# A nanobody against Sm D2, mutation by mutation

The starting design was a nanobody (VHH) set against a largely β-stranded surface of small nuclear ribonucleoprotein Sm D2, a core component of the spliceosome.

Target sequence: MSQYAHVPKSELDEAQIRELEEYEISQGPLSVLQQSVRNSSQVLISLRNNKKLLARVKAFDRHCNMVLENVKEMWTETPKGKGKKPVNKDRFISKMFLRGDSVILVLRNAA

Starting nanobody: QVKLEESGGGLVQAGGSLRLSCAASGSTVSDYVMGWFRQAPGKEREFVADISGGSGSTYYADSVKGRFTIYRDNYKNTVYLQMNSLKPEDTAVYYCNALDYIAPGFYWGQGTQVTVSS

Predicted complex (target, then binder):
């Protein structure tokens, strides 16, 4: 446990803030992303625009902004017209930047 | 919930051919992006090929284009990877993958070993 976890950041120097941030990434919800970076493992990311991404996380920050590689983007479109059924769509993106505010959830492994 | 079972791996000489199979149960393969990934010892798992649900559109990694062909048999609920002109660098454990368009989730098989000797 970081010795700085309960200290206000205004009382920490830059080195102490860096240590706290590293601890929070390793022990907090962002550990899912860190594990993908470290292990080169795939994650599934659900986005607010109802698209999903299967990708490897190359890099991320504490706001969940991400650089993604080898991305399979997936979504569904419903064609206009009565009785039309949804159509599944997908495309490949070799590399992309993803804003963290677009992310709903991240799954590390599905069984 | 889809379950995937790979088969068809083995030892083959360079220049040879091998066909991998990925039999699916619990769901229909045409409802997923079905794909193949591979992982050599000490390396990252890398994309090989996939086939879109419905349309059957295919995409290949540059390293396998022209040598590998992915295709789907909906009656057998199985996806195949035909591997021709195999090279020692194709040696890896090959994993089948199913990626759901709607529900959150992606699924892996247990893998099948492919070894290409020179």
């Amino acid at each position: 446990m970081s010795q700085y976890a309960h200290v206000p950041k205004s009382e920490l120097d830059e080195a102490q803030i860096r240590e706290l941030e590293e601890y929070e990434i390793s022990q907090g919800p962002l550990s899912v992303l860190q594990q993908s970076v470290r292990n080169s493992s795939q994650v599934l990311i659900s986005l607010r625009n109802n698209k999903k991404l299967l990708a490897r996380v190359k890099a991320f920050d504490r706001h969940c902004n991400m650089v993604l590689e080898n991305v399979k983007e997936m979504w569904t479109e419903t064609p206009k017209g009565k009785g039309k059924k949804p159509v599944n769509k997908d495309r490949f993106i070799s590399k992309m930047f993803l804003r963290g505010d677009s992310v709903i959830l991240v799954l590390r492994n599905a069984a | 919930q889809v379950k995937l079972e790979e088969s068809g791996g083995g030892l083959v000489q360079a220049g040879g051919s091998l066909r991998l199979s990925c039999a699916a149960s619990g769901s229909t393969v045409s409802d997923y992006v079905m794909g193949w990934f591979r992982q050599a010892p000490g390396k990252e798992r890398e994309f090989v090929a996939d086939i879109s649900g419905g349309s059957g559109s295919t995409y290949y990694a540059d390293s396998v284009k022209g040598r590998f062909t992915i295709y789907r048999d909906n009656y057998k609920n199985t996806v195949y990877l035909q591997m021709n002109s195999l090279k020692p660098e194709d040696t890896a454990v090959y994993y089948c993958n199913a990626l759901d368009y709607i529900a959150p989730g992606f699924y892996w098989g247990q893998g099948t070993q492919v070894t290409v000797s020179s």

Numbering runs sequentially along each chain, with no antibody scheme. All structures and changes in binding described here were predicted, not measured.

The nanobody's CDR3 lay over the target's Leu44, Leu54 and Met74 and made backbone hydrogen bonds to target Lys52. In CDR2, Asp50 formed a salt bridge with target Lys72, Ser52 hydrogen-bonded to target Asp90, and Tyr59 rested against target Phe92. Val33 of CDR1 touched target Met74 and Asp90. Each step mutated the working design, meaning the best nanobody up to that point.

## The loops around target Asp90 and Lys52

Step 1 compared p.Ser52Asp+p.Tyr59Val with the starting design, and the predicted advantage lay heavily with the start. The variant could not be placed reliably on the target. In CDR2, aspartate replaced a hydrogen-bond partner of target Asp90 with a like charge, while valine removed the ring beside target Phe92. Either could have been responsible, and both were dropped.

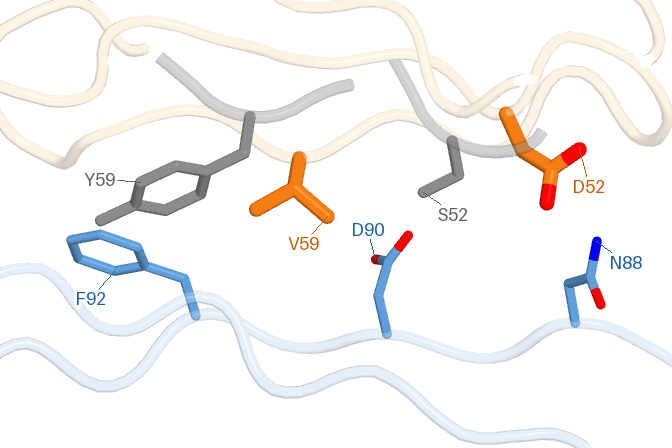
Close-up of p.Ser52Asp+p.Tyr59Val near target Asn88, Asp90 and Phe92, with old side chains in gray, new ones in orange and target residues in blue. Only one of the repeated predictions is pictured each time, with dashes for its possible hydrogen bonds; the discussion ignores those that don't recur across predictions.

Step 2 introduced p.Val33Phe+p.Pro104Glu, with a favorable effect on predicted binding. Phe33 kept valine's contacts with target Met74 and Asp90 and also reached Lys72. In CDR3, Pro104 had only grazed the target, whereas Glu104 hydrogen-bonded to target Ser46 and lay against Lys52. The binder's Ser55 gained a hydrogen bond to target Asp90 and its Tyr59 reached target Lys72, though Tyr101 lost a packing contact with Asp90. Fuller packing and a polar partner for Ser46 were both plausible causes. The pair entered the working design together.

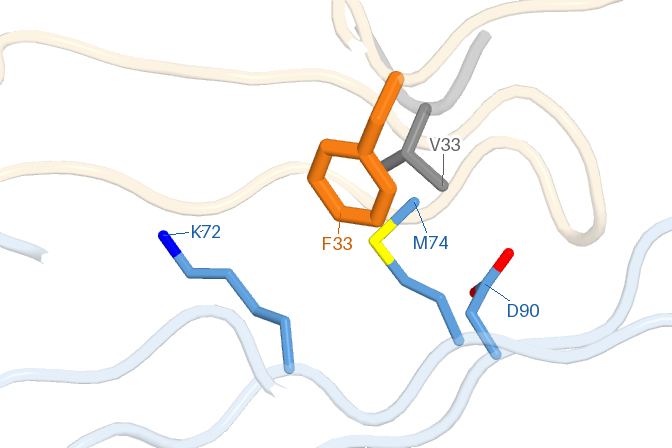
The p.Val33Phe site with target Lys72, Met74 and Asp90.

In step 3, p.Asp100Leu+p.Glu104Tyr was predicted to be strongly destabilizing for binding. The model found no dependable arrangement of the complex. Asp100 had by then no lasting contact with the target but may have helped shape CDR3, while tyrosine put a bulky ring where Glu104 had met target Ser46 and Lys52. Neither mutation was kept.

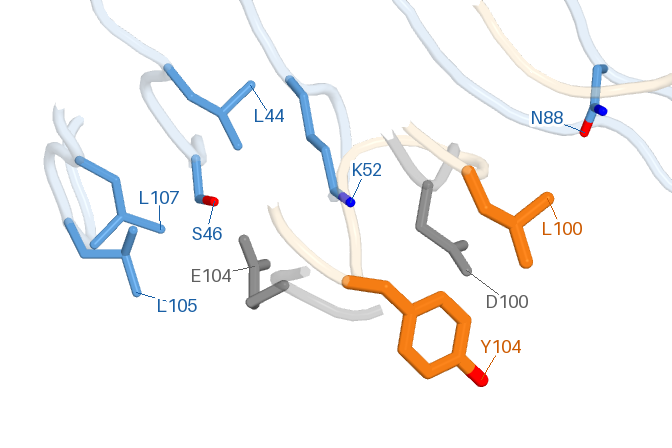
The p.Asp100Leu+p.Glu104Tyr variant laid onto the earlier pose, near target Ser46, Lys52 and Asn88.

According to the prediction for step 4, p.Leu99Tyr made the binder worse at holding the target. Leu99 of CDR3 had nestled among target Leu44, Leu54 and Met74. Tyrosine kept Met74 but traded both leucines for Lys52, and the pose shifted. A salt bridge appeared between framework Glu44 and target Arg56, while the binder's Phe33 and Ser55 lost contacts with target Asp90. The hydrophobic patch seemed to suit a compact aliphatic side chain better than a long, polar-tipped ring, and Leu99 stayed.

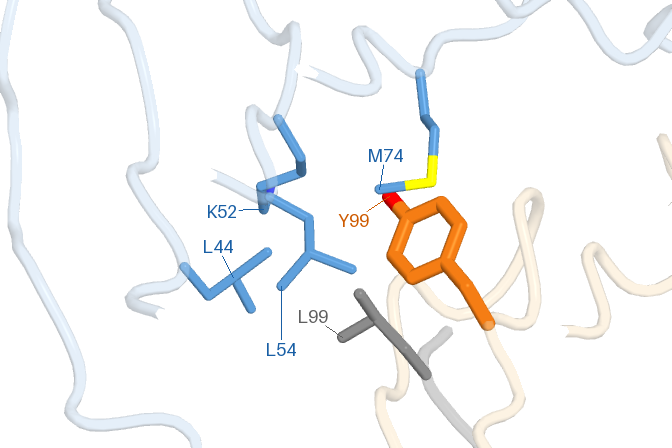
The p.Leu99Tyr site with target Leu44, Lys52, Leu54 and Met74.

Step 5 set p.Ser55Pro+p.Tyr101Gln against the working design, which kept a large predicted advantage. Ser55 of CDR2 had hydrogen-bonded to target Asp90 through both backbone and side chain. Proline, with neither an amide hydrogen nor a hydroxyl, lost touch with the target. In CDR3, Tyr101 had covered target Met74 and Asn88 and made a backbone hydrogen bond to Lys52, but glutamine merely brushed Lys52 and Asn88. With both sites disrupted, the cost could not be apportioned.

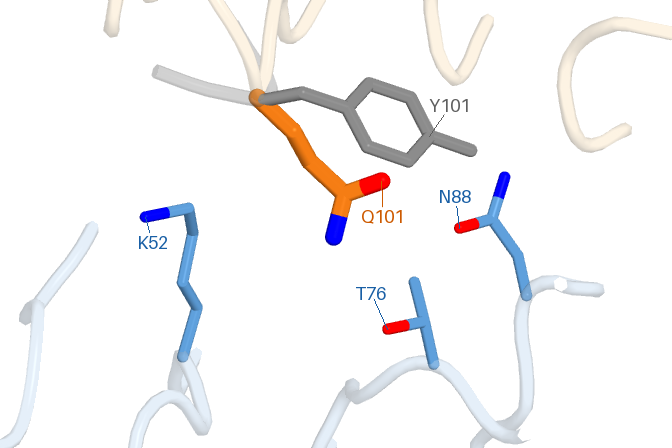
The p.Tyr101Gln site near target Lys52, Thr76 and Asn88, with the old binder laid onto the new pose.

The mutations of step 6, p.Gly54Arg+p.Ile102Val, were unfavorable for predicted binding. Val102 preserved isoleucine's backbone hydrogen bond to target Lys52. The binder's Gly54 had skimmed target Asn88 and Asp90, and arginine found no lasting partner. Despite new packing elsewhere, the binder's Ser52 and Ser55 both lost hydrogen bonds to Asp90. Glycine's flexibility may have let CDR2 curl around that carboxylate, although the mutations were not separated. The working design was unchanged.

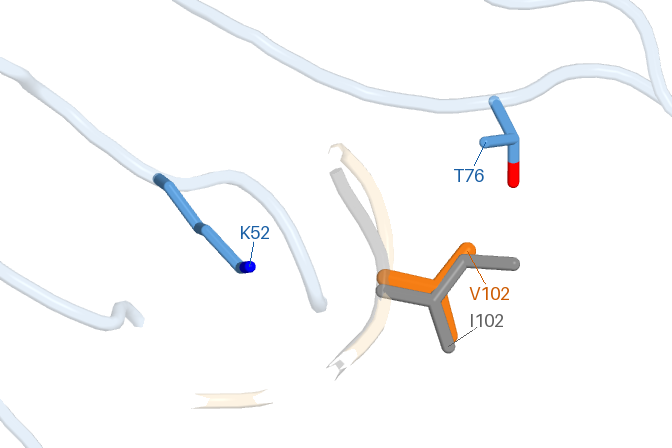
The p.Ile102Val site with target Lys52 and Thr76.

## The target Lys72 patch and the C-terminal strand

Step 7 tested p.Tyr59Arg, and the computed verdict was strongly destabilizing for binding. The binder's Tyr59 had lain against target Lys72 and Phe92. Arginine retained Phe92 and hydrogen-bonded to the backbone of target Asn70, but let go of Lys72. The salt bridge from binder Asp50 to Lys72 also vanished, as did the contact between binder Leu99 and target Met74. A positive charge beside the lysine probably unsettled the patch, so tyrosine remained.

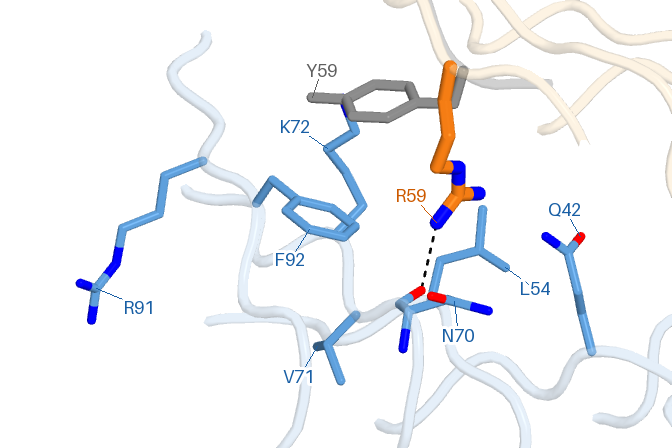
The p.Tyr59Arg site with target Asn70, Lys72 and Phe92.

In step 8, p.Phe106Asn left the binder, by prediction, about as good at holding the target as before. Phe106 of CDR3 had spread across target Leu44, Leu107, Arg108 and Asn109, and asparagine exchanged that packing for a hydrogen bond to Asn109. Binder Glu104 lost its bond to target Ser46, while binder Gly53 gained a backbone bond to target Asn88. Gains and losses apparently balanced, and Phe106 was retained.

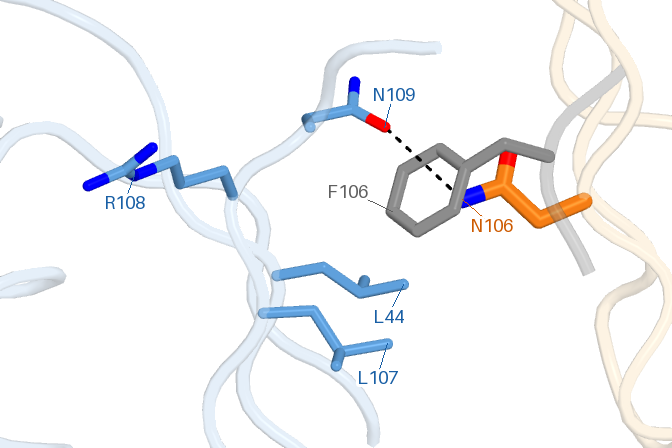
The p.Phe106Asn site with target Leu44, Leu107, Arg108 and Asn109.

Step 9 matched p.Tyr101Arg+p.Phe106Leu against the working design, and the prediction favored the working design by far. No trustworthy bound structure emerged. Since position 106 had tolerated losing its ring, suspicion fell more on Arg101, which replaced the aromatic cover over target Met74 with a positive charge near Lys52. The pairing left that unproven.

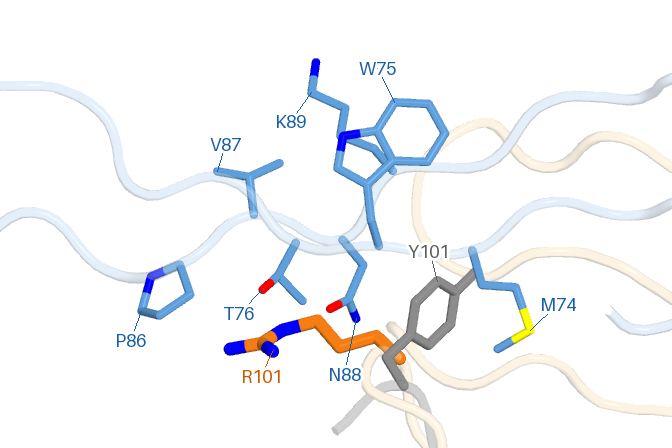
The p.Tyr101Arg site, laid onto the earlier pose, with target Met74, Trp75, Asn88 and Lys89.

Step 10 brought p.Asp50Trp, whose predicted effect on binding was highly unfavorable. The variant had no well-defined position on the target. Tryptophan removed the CDR2 charge that paired with target Lys72 and added a large ring in its place. The lost salt bridge, crowding or both could account for the result, and Asp50 stayed.

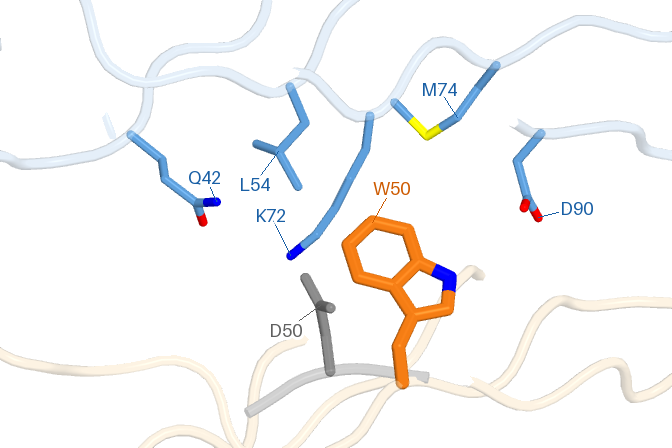
The p.Asp50Trp site with target Leu54, Lys72, Met74 and Asp90.

For step 11, p.Glu104Thr+p.Phe106Ser, the computed verdict was roughly neutral for binding. Thr104 gave up glutamate's contacts with target Ser46 and Lys52 and leaned on target Leu105 instead. Ser106, like asparagine before it, hydrogen-bonded to target Asn109. Binder Tyr101 lost its backbone bond to Lys52. This end of CDR3 evidently had more than one workable arrangement, but the variant was not carried forward.

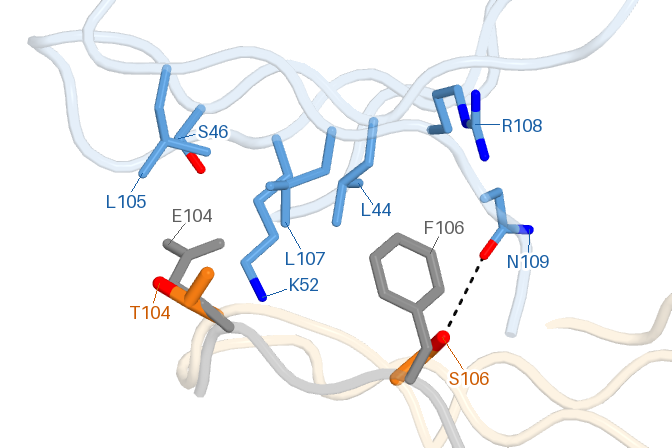
The p.Glu104Thr+p.Phe106Ser sites with target Ser46, Lys52, Leu105 and Asn109.

## The target Met74 and Phe92 surfaces

According to the prediction for step 12, p.Tyr101Phe+p.Ala103Pro made the binder much worse at holding the target. Its placement became uncertain. Phenylalanine removed only a hydroxyl from the ring beside target Met74 and Asn88, and Ala103 had no persistent target contact, so the contacts explained little. Proline may have distorted CDR3, though a role for the hydroxyl could not be excluded. Both mutations were discarded.

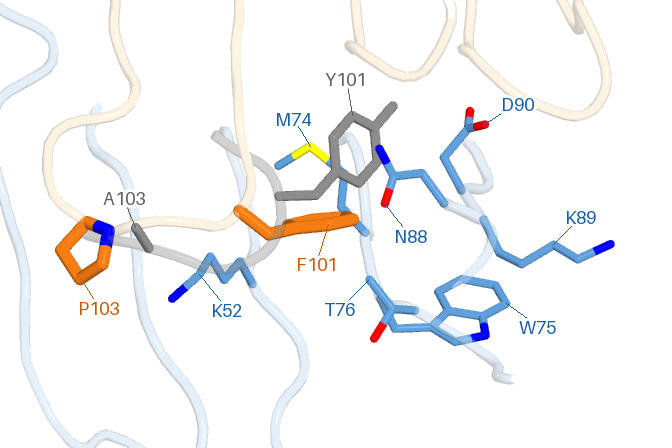
The p.Tyr101Phe+p.Ala103Pro sites with target Lys52, Met74, Trp75 and Asn88.

Step 13 weighed p.Ser55Lys+p.Tyr59Ile against the working design, and the predicted advantage again went overwhelmingly to the latter. No credible complex was modelled. Although lysine could in principle pair with target Asp90, it lacked the short reach of serine's hydroxyl. Isoleucine, like valine earlier, offered no flat face to target Lys72 and Phe92. Either change might have been enough.

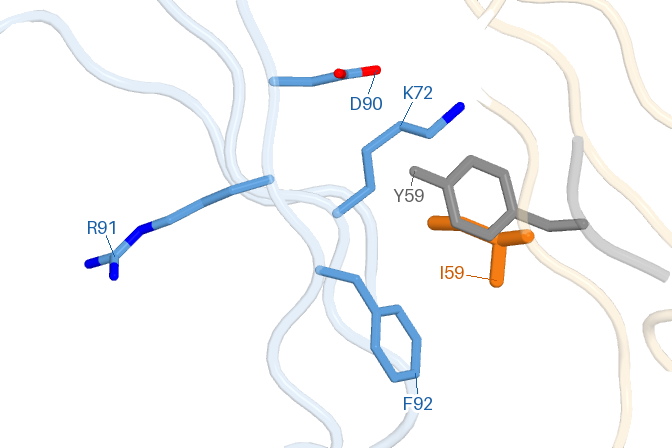
The p.Tyr59Ile site with target Lys72, Asp90, Arg91 and Phe92.

In step 14, p.Tyr59Asp+p.Tyr101Arg had a sharply unfavorable effect on predicted binding. The model could not settle on a binding mode. Charges replaced both the CDR2 ring against target Phe92 and the CDR3 ring against target Met74. Any attraction between binder Asp59 and target Lys72 was apparently too little to rescue the pair, and the working design stood.

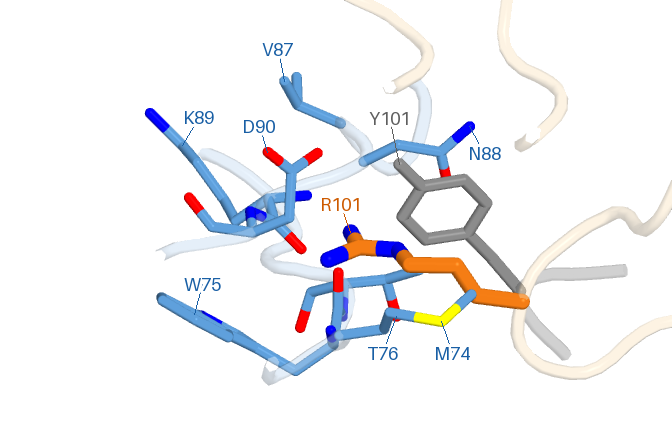
The p.Tyr101Arg site, laid onto the earlier pose, with target Met74, Trp75, Asn88 and Asp90.

Step 15 tried p.Tyr101Glu alone, and it was computed to be severely destabilizing for binding. The nanobody again lacked a reliable pose, this time because of position 101 alone. Although target Lys52 was nearby, a carboxylate was presumably a poor substitute for a ring over the nonpolar Met74, and may also have been repelled by target Asp90. Tyrosine was kept.

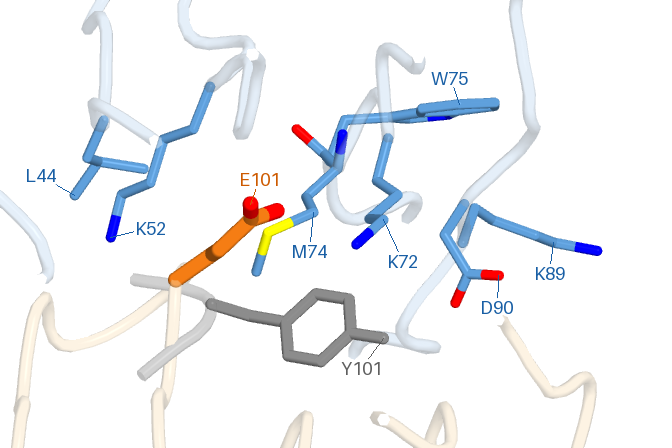
The p.Tyr101Glu variant laid onto the earlier pose, near target Lys52, Met74 and Asp90.

The prediction for step 16 was that p.Tyr101Lys+p.Ala103Leu left the binder far less able to hold the target. No convincing bound arrangement was found. Leucine added bulk at a CDR3 position with no regular target partner, and lysine removed the ring from target Met74 and Asn88. Leu103 may have contributed, but the result matched those of the other variants charged at position 101. Neither mutation was adopted.

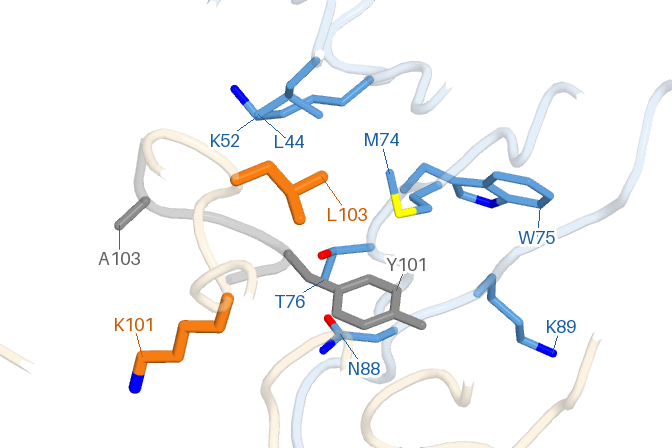
The p.Tyr101Lys+p.Ala103Leu sites with target Lys52, Met74, Trp75 and Asn88.

Step 17 compared p.Tyr59His with the working design, and predicted binding was essentially tied. Histidine lay against target Lys72 and Phe92 just as tyrosine had. Alongside the valine, isoleucine, arginine and aspartate variants, this suggested that a flat ring mattered more here than tyrosine's hydroxyl. With no clear gain, Tyr59 remained.

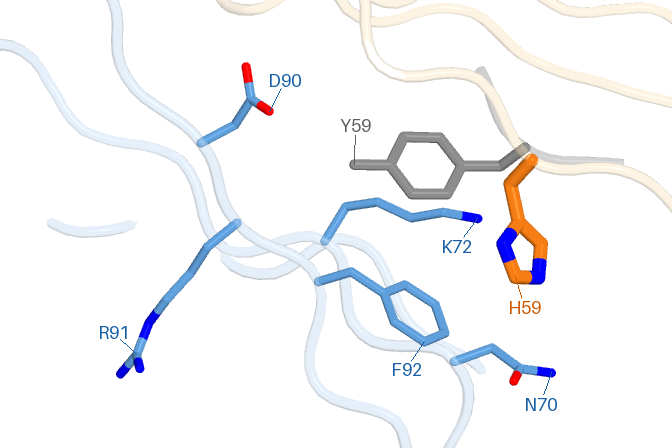
The p.Tyr59His site with target Lys72, Asp90 and Phe92.

Step 18 introduced p.Tyr101Trp, and its effect on predicted binding was favorable. Tryptophan kept the backbone hydrogen bond to target Lys52 and the contacts with Met74 and Asn88, and added packing against target Lys52 and Trp75. Binder Glu104 also reached target Leu105. The broader ring probably covered more of the surface that tyrosine had occupied, and the mutation joined the working design.

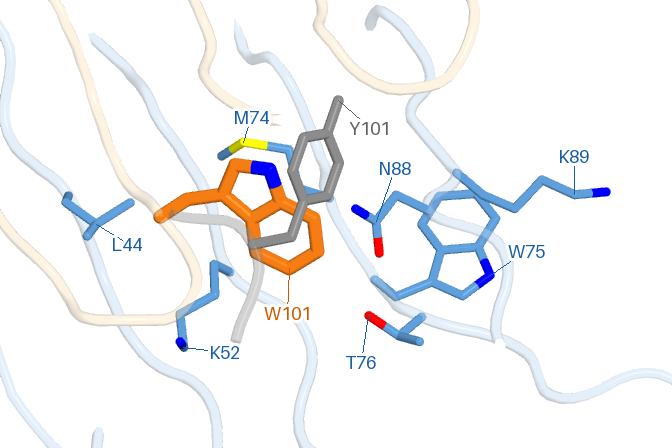
The p.Tyr101Trp site with target Lys52, Met74, Trp75 and Asn88.

## The whole interface

The best design carried p.Val33Phe+p.Tyr101Trp+p.Pro104Glu. It was predicted to bind far better than the start, and its interface was modelled with confidence.

Final nanobody: QVKLEESGGGLVQAGGSLRLSCAASGSTVSDYFMGWFRQAPGKEREFVADISGGSGSTYYADSVKGRFTIYRDNYKNTVYLQMNSLKPEDTAVYYCNALDWIAEGFYWGQGTQVTVSS

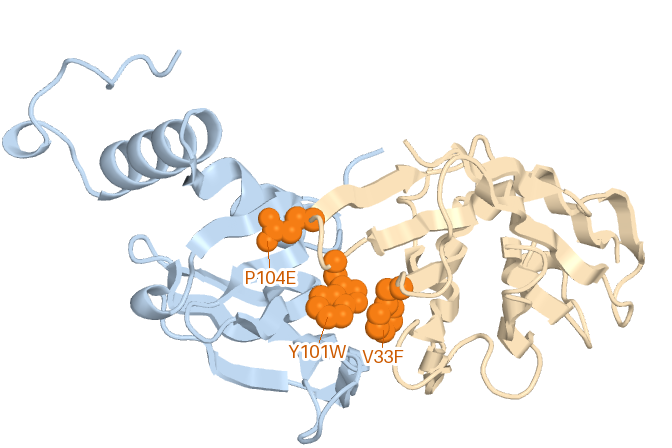
The final complex, with the target in pale blue, the binder in pale orange and the side chains that differ from the start as orange spheres.

Against Sm D2, the predictions favored covering the surface around target Met74 with a large aromatic at binder position 101, best of all tryptophan, and a compact leucine at 99. Phe33 bordered the same patch, though its benefit was seen only together with Glu104.

In CDR2, they favored Asp50 opposite target Lys72 and a ring, tyrosine or histidine, at 59 against target Lys72 and Phe92. Ser52 and Ser55 supplied hydrogen bonds to target Asp90. Every variant that altered them or the intervening Gly54 fared worse, although each carried a second mutation.

The far end of CDR3 was more permissive. Binder Glu104 bonded to target Ser46 and formed a salt bridge with Lys52 in the final model, yet threonine was tolerated alongside Ser106. Position 106 could either pack against the target's C-terminal strand or hydrogen-bond to its Asn109, which framework Trp108 also contacted in the final model.

The predictions argued most directly against glutamate at binder position 101, arginine at 59, and bulky rings at 50 or 99. Paired mutations added reasons to avoid positive charges at 101 and prolines at 55 or 103.